Our target is the RIO-type serine/threonine-protein kinase Rio1 from Thermoplasma acidophilum.

Target sequence: MVFRAVSGKKFVAVKIFKMSTLKFMSIRKYIEGDQRFSKIRIDRNDIVPVWVRKEYTNLMALENAHVPAPKPIGFFKNILVMSYIGTKSGPAPQLKDVEIDEGIYDQVIDGMRRMYANRIVHADLSEYNMLFHRKVYFIDLAQAVDMDHPMAAEFLERDIVNVSNFFQKHGIETDPDKIREYIKKK

Starting binder: MTKKKFKKFKKELKKENPDPAYLNILEDLENIFKIIFSFDASDIGKDGKPTEKFYKKLKPLTLFILFENGWKDIKLKDLKIEPI

Co-folded model of the target and the binder:
């Protein structure tokens, strides 16, 4: 669940992480394969703070890679505080709710290329995990992995296919091969 | 995030003479440090939306995180938390 914290003209986002039994089973693979967290114990109550720290760490990695994303501020237990993306009147929309053009497409594949160049795979990329506020922002980074993760190549291919399918539906002339070639260029 | 840092934060917060409801929440915050923040039946209304009780619990924790990360000029009374 995500909330906005407001003090005067200052806004931050507050994300609360919850763990169901089904979510616990689905997220273990993203942690167990990640060398940055390989020493962490995996049970339902201990995994949530690890998941939060993983998102914080990944948001820092995106900032360092110059990929637009929320700026991480701090975390404690299952709570993450980060920069708010939106206006006083409301949060920035997801790409699923935005009129799509070539400019948006170019920003998405450029962000994917920058992540790849910095050895980052989002691993859950879709029109639900990108916001538009004057530019495209990448969100929901907890599952993101380093290229050393055993499943990194599979996760990247899934991201490419999802992105390709979304933009094809909106009239952009693209396919997974075009996106993959662009991301891996240079 | 040690008990020492939290005790320092509590002292600064008490200088604001907060609403007595927050004093009770401050007493319970040590228990929050032992377990993760969670919702229970009293935190979620019949409409599925967070209650006033939920926001009163989240607000001091959010302020603590901000305080520990350099945002020390925000007062409890001036911080509002709302759904996105």
């Amino acid at each position: 669940m995500v909330f906005r914290a407001v003090s005067g003209k200052k806004f931050v986002a507050v994300k609360i992480f919850k763990m169901s039994t089904l979510k616990f089973m689905s997220i273990r693979k993203y942690i167990e394969g990640d060398q940055r967290f390989s020493k962490i114990r995996i049970d339902r109550n201990d995994i949530v703070p690890v998941w939060v720290r993983k998102e914080y760490t990944n948001l820092m990695a995106l900032e360092n890679a110059h990929v637009p994303a929320p700026k991480p501020i701090g975390f404690f237990k299952n709570i993450l505080v980060m920069s708010y993306i939106g206006t006083k009147s409301g949060p920035a929309p997801q790409l699923k709710d935005v009129e799509i053009d070539e400019g948006i497409y170019d920003q998405v594949i450029d962000g994917m290329r920058r992540m790849y160049a910095n050895r980052i795979v989002h691993a859950d990329l879709s029109e639900y995990n990108m916001l538009f506020h004057r530019k495209v922002y990448f969100i929901d980074l907890a599952q993101a992995v380093d290229m050393d993760h055993p499943m990194a190549a599979e996760f990247l291919e899934r991201d490419i296919v999802n992105v390709s399918n979304f933009f094809q539906k909106h009239g952009i002339e693209t396919d997974p091969d075009k996106i993959r070639e662009y991301i891996k260029k240079k | 995030m040690t008990k020492k840092k939290f005790k320092k934060f509590k002292k600064e917060l008490k200088k604001e003479n907060p609403d007595p409801a927050y004093l009770n929440i401050l007493e319970d915050l040590e228990n929050i440090f032992k377990i993760i923040f969670s919702f229970d039946a009293s935190d979620i209304g019949k409409d599925g939306k967070p209650t006033e009780k939920f926001y009163k619990k989240l607000k001091p924790l959010t302020l603590f995180i901000l305080f520990e990360n350099g945002w020390k000029d925000i007062k409890l009374k001036d911080l509002k938390i709302e759904p996105i």

Every structure here, and every verdict on whether binding improves, weakens or holds, is computed rather than measured.

## Variant 1

We begin with F64M in helix 3 and I84L at the C-terminus, a pair predicted to be strongly deleterious. Originally, the binder's Phe64 rests on target Phe76, and its Ile84 sits among target Val2, Phe3, Arg4, Tyr84 and Pro91. The variant cannot be placed reliably, so contacts offer no explanation.

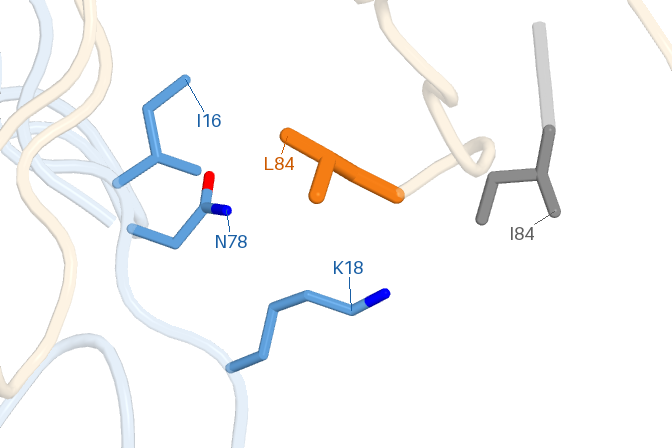
I84L, with the old binder overlaid on the new pose: old side chain gray, new orange, and target Ile16, Lys18 and Asn78 blue. These views use one predicted model apiece and draw its polar contacts as dashes; the text goes by what most predictions agree on, which may be fewer bonds.

## Variant 2

Combining F64M with the loop mutations K34D, I36E and S38P is predicted to be slightly beneficial. Met64 keeps the contact with target Phe76, and Pro38 gains one with target Lys77, perhaps while stiffening the loop. Position 36 leaves target Pro49 for Asn45, near the like-charged Asp46, while position 34 stays unengaged. We carry all four forward.

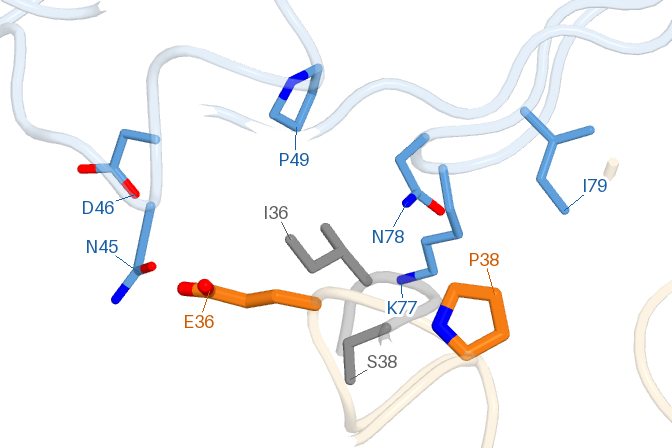
I36E and S38P near target Asn45, Asp46, Pro49 and Lys77.

## Variant 3

Next come E36Q, P38N, N69I and E82D, together predicted to be strongly deleterious. Gln36 reaches target Lys77 as Asn38 lets go, and Ile69 still meets target Ile73. In the binder's strand, the shorter Asp82 keeps its backbone hydrogen bond and salt bridge to target Arg4 but loses the packing, one possible cost.

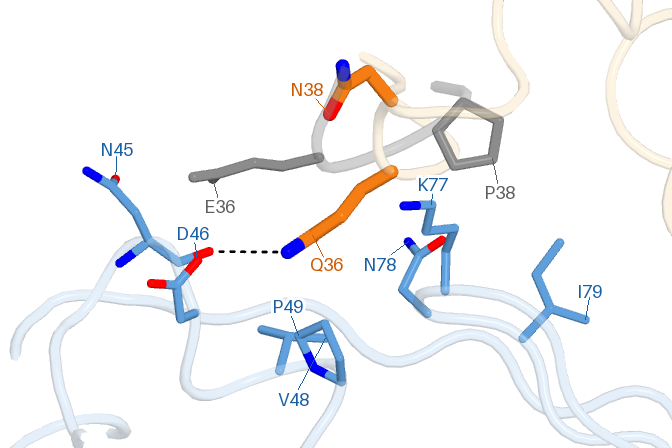
E36Q and P38N near target Asn45, Val48 and Lys77.

## Variant 4

For A21K with F33S, the predicted effect is deleterious. Position 21, in helix 2, has no stable target contact either way. Loop position 33 trades aromatic packing on target Phe76 for a backbone hydrogen bond to Lys77, plausibly a poor exchange.

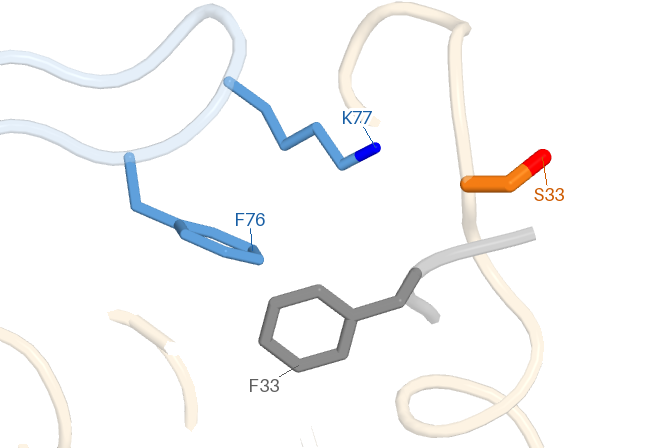
F33S beside target Phe76 and Lys77.

## Variant 5

I35E, T62V, I65V and L66W are predicted to be deleterious as a set. Glu35 retains its backbone bond to target Lys77. On helix 3, Val62 engages target Val14, and Trp66 spreads toward target Ser7 and Lys10. But the smaller Val65 loses target Phe75, Phe76 and Ile79, which may outweigh those gains.

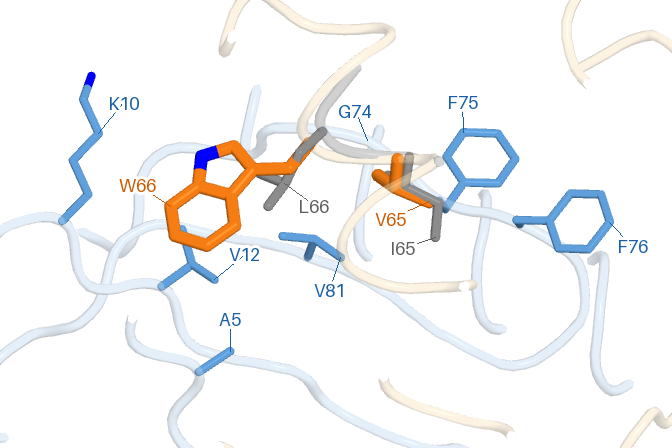
I65V and L66W with target Lys10, Val12, Phe76 and Val81.

## Variant 6

Now take I32D and P50V, whose predicted effect is beneficial. In helix 2, position 32 gives up target Phe76 and Lys77. Loop residue Val50 keeps target Phe3 and adds Met1. That extra hydrophobic coverage may help, though we cannot separate the mutations. Both join the best design so far.

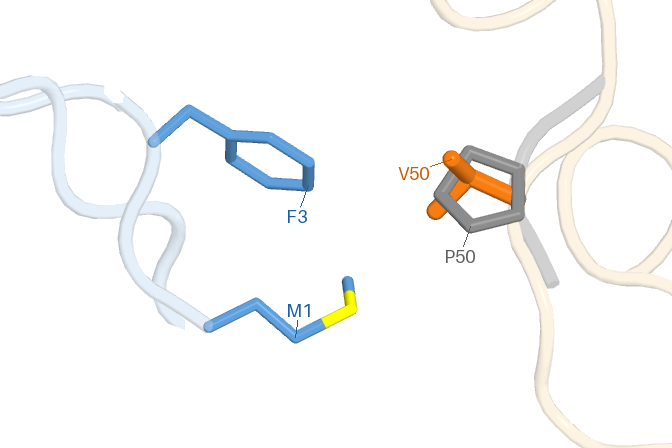
P50V against target Met1 and Phe3.

## Variant 7

F6N with D34E is predicted to be strongly deleterious. Phe6, in helix 1, leans on target Phe76, whereas neither Asn6 nor Glu34 holds a target contact. Binder Met1 and Phe33 also leave that ring, suggesting that Phe6 helps organize a hydrophobic cluster.

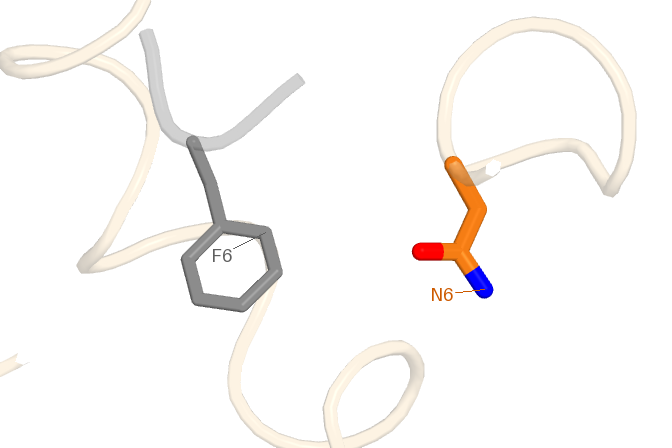
F6N, with the old binder overlaid on the new pose and no target residue close enough to draw.

## Variant 8

The prediction for P38A, V50P and I81V is neutral. Ala38 swaps packing on target Lys77 for a backbone bond to Asn78. Pro50 loses target Met1, and strand residue Val81 keeps target Ala5 but loses Phe3. These trims seem tolerable together, but are not kept.

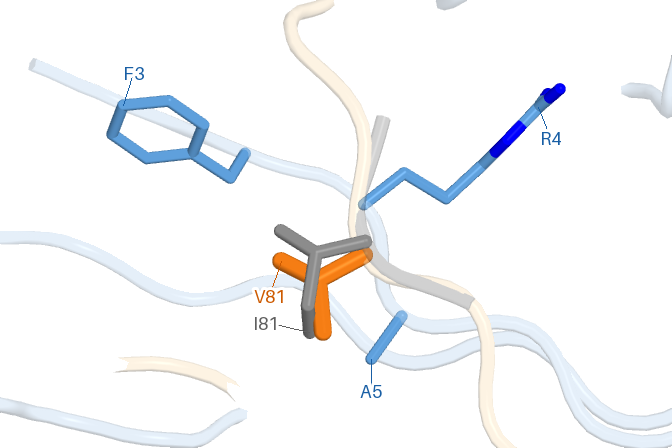
I81V beside target Phe3, Arg4 and Ala5.

## Variant 9

Pair V50P with I84L, and the result is predicted to be deleterious. Both positions keep their partners, and Leu84 even adds a backbone bond to target Val2. The cost may lie farther away, where binder Met1 and Phe33 lose target Phe76.

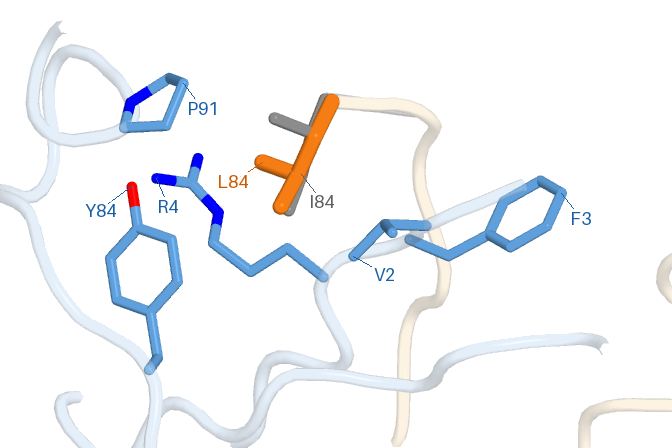
I84L among target Val2, Phe3, Arg4, Tyr84 and Pro91.

## Variant 10

Together, F6K, I44G, D78W and P83M are predicted to be strongly deleterious. Beforehand, Phe6 contacts target Phe76 and Pro83 contacts target Phe3, while loop positions 44 and 78 only graze the surface. No trustworthy complex emerges afterward. Putting a charge into the Phe6 cluster is one possible cause.

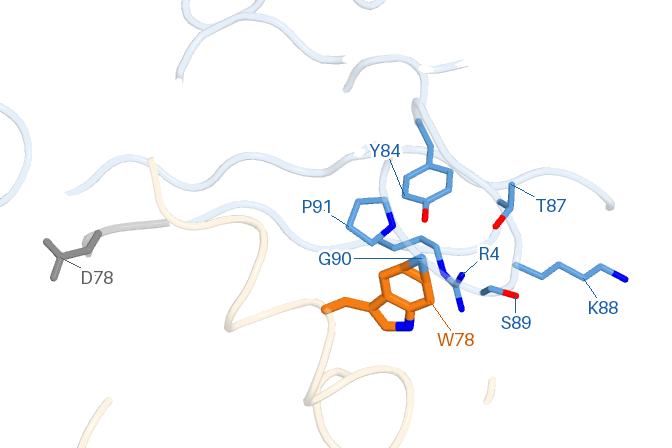
D78W, with the old binder overlaid on the new pose, near target Arg4, Tyr84 and Pro91.

## Variant 11

With F33L, F37D, P38F and V50P, we get a neutral prediction. Leu33 loses target Phe76 while Phe38 picks it up, and Pro50 loses target Met1. Asp37 adds a salt bridge to target Lys18 and a hydrogen bond to Asn78. Gains and losses may cancel, and nothing is carried forward.

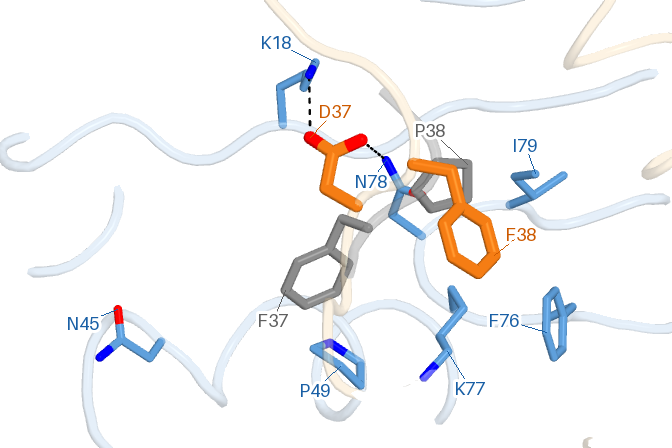
F37D and P38F with target Lys18, Phe76, Lys77 and Asn78.

## Variant 12

N69L plus P83Y is predicted to be deleterious. Leu69 still touches target Ile73, and Tyr83 extends from target Phe3 to Met1. Notice, though, that binder Trp71 loses target Ile73, so the change in helix 3 may disturb the following loop.

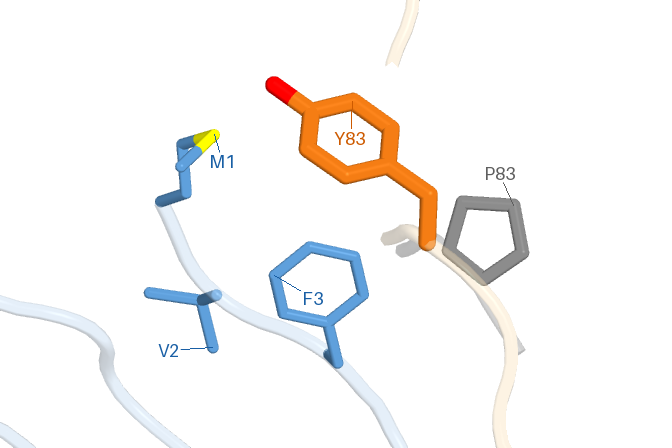
P83Y beside target Met1, Val2 and Phe3.

## Variant 13

P20A, F33I, E36L and L79F bring a strongly deleterious prediction. Ala20 remains unengaged, Ile33 and Phe79 retain their positions' partners, and Leu36 gains packing around target Val48 and Pro49. Binder residues 37 to 39 shed existing contacts, however, so the loop may rearrange unfavorably.

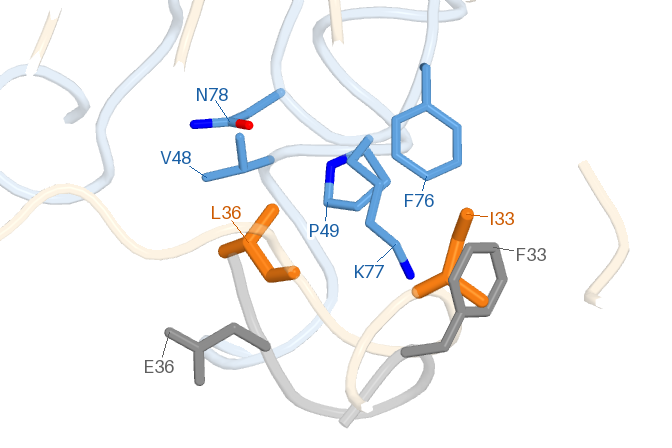
E36L and F33I, with the old binder overlaid on the new pose, near target Val48, Pro49, Phe76 and Lys77.

## Variant 14

What about F37D with I84L? It is predicted to be strongly deleterious. In the best design so far, Phe37 lies against target Asn78, and Ile84 lies between the target's first strand and its Tyr84 and Pro91. The new arrangement is too uncertain to tell us what gives way.

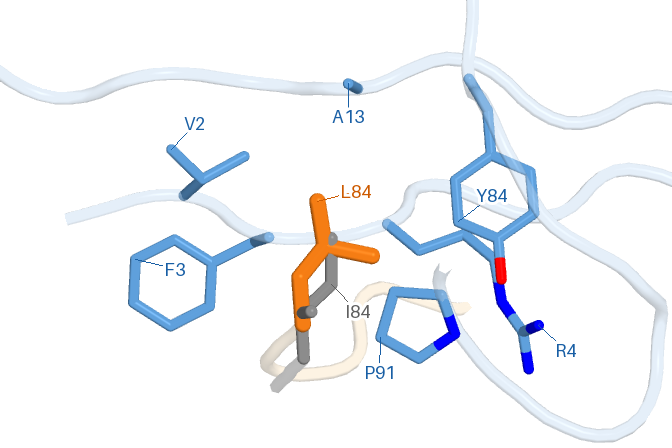
I84L with target Val2, Phe3, Arg4, Ala13, Tyr84 and Pro91.

## Variant 15

F37D with E82T is also predicted to be strongly deleterious. Again there is no dependable pose. Threonine cannot reproduce the salt bridge from binder Glu82 to target Arg4, which may matter, but replacing Phe37 could contribute too.

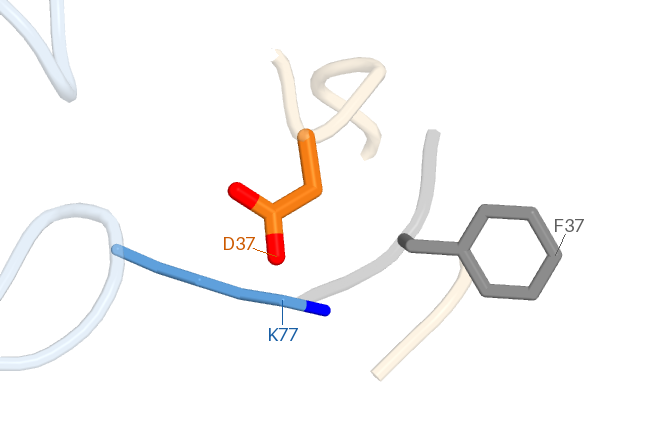
F37D, with the old binder overlaid on the new pose, near target Lys77.

## Variant 16

For T62L, L79V and P83V, the predicted effect is probably deleterious. Leu62 settles against target Val14 and Val81, and Val83 keeps target Phe3. The shorter side chain at loop position 79 no longer reaches target Ala5, a possible cost.

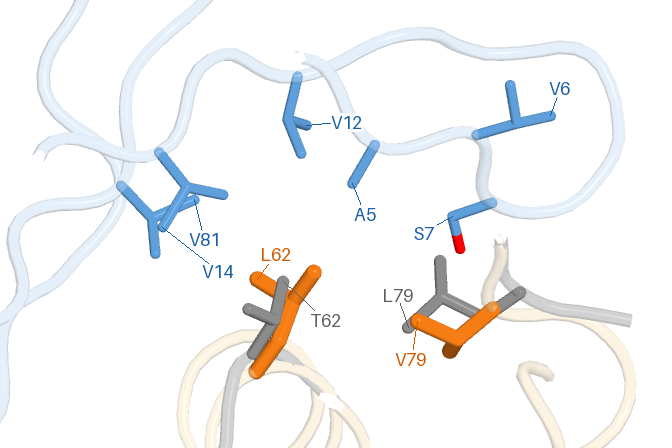
T62L and L79V near target Ala5, Val6, Val14 and Val81.

## Variant 17

Here F37D and I84L come with P60V, and the trio is predicted to be beneficial. Asp37 replaces packing on target Asn78 with a hydrogen bond, and forms a salt bridge to target Lys18. Leu84 keeps its neighbors and adds a backbone bond to target Val2.

Only P60V separates this from variant 14, so it makes the difference in this background, despite having no stable target contact. Proline lacks the amide hydrogen used in helical bonding, so replacing it may steady helix 3. We keep all three mutations.

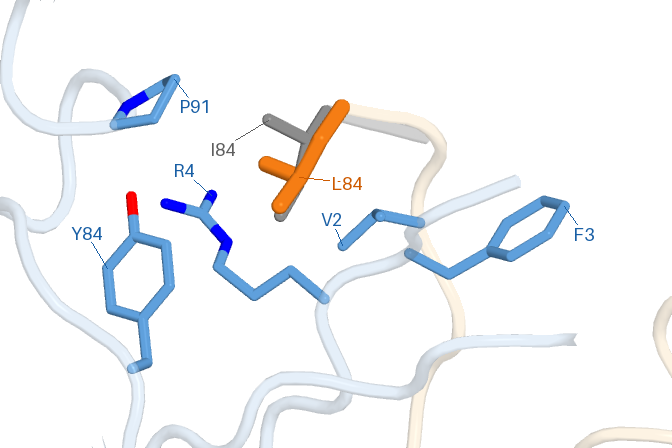
I84L against target Val2, Phe3, Arg4, Tyr84 and Pro91.

## Variant 18

E36I and D37H come out neutral in the prediction. Ile36 keeps target Pro49 and adds Asp46, while His37 exchanges the polar links to target Lys18 and Asn78 for packing on Val48. That salt bridge therefore looks replaceable. The best design so far stands.

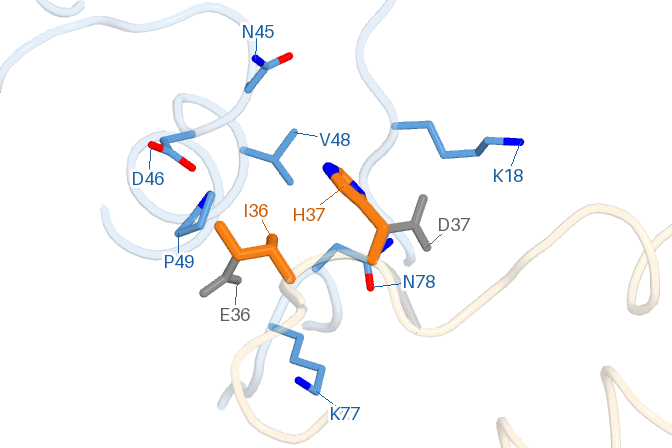
E36I and D37H near target Lys18, Asp46, Val48, Pro49 and Asn78.

## Variant 19

The pair L79N and L84F is predicted to be strongly deleterious. Phe84 preserves the terminal contacts and adds target Ala13. Polar Asn79 leaves target Ala5 and only brushes Val6 to Gly8. Lost hydrophobic packing may be responsible, although the bulkier terminus could share the blame.

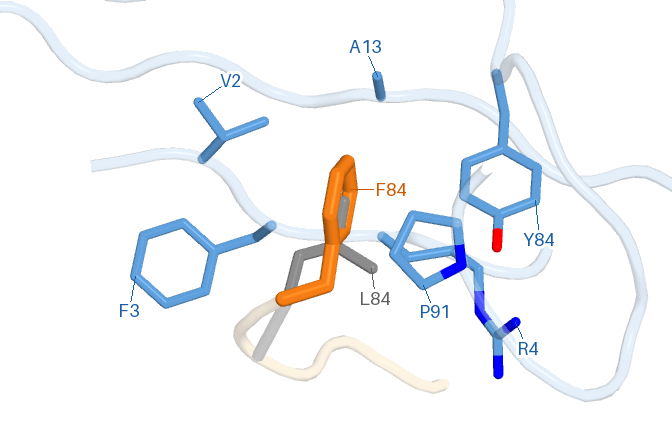
L84F among target Val2, Phe3, Arg4, Ala13, Tyr84 and Pro91.

## What the predictions favor

Our best design overall is variant 17, predicted to bind far better than the start. It carries I32D, K34D, I36E, F37D, S38P, P50V, P60V, F64M and I84L.

Final sequence: MTKKKFKKFKKELKKENPDPAYLNILEDLENDFDIEDPFDASDIGKDGKVTEKFYKKLKVLTLMILFENGWKDIKLKDLKIEPL

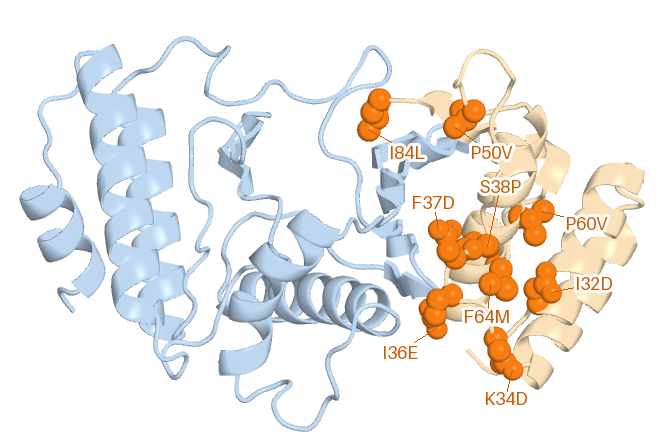
The final complex, with the target pale blue, the binder pale orange and side chains that differ from the start as orange spheres.

So what does Rio1 want? The predictions favor hydrophobic cover for its sheet. Binder Phe54, Tyr55 and Leu58 gather on target Phe3, while binder Leu66 and Trp71 cover target Val12. Around target Phe76, the binder supplies Met1, Phe33, Leu61, Met64 and Ile65.

They also favor pairing with the target's first strand, through backbone bonds from binder positions 80, 82 and 84. Aliphatic side chains suit binder positions 79, 81 and 84, and glutamate at 82 complements target Arg4. The binder loop at 36 to 38 accepts several chemistries, including an aspartate facing target Lys18, but Asp37 with Leu84 is favored only once valine replaces Pro60.

Since the mutations come in groups, our cautions are tentative. The predictions lean against polar residues at binder position 6, shorter side chains at 65 or 82, replacing Leu79, and leaving a proline within helix 3.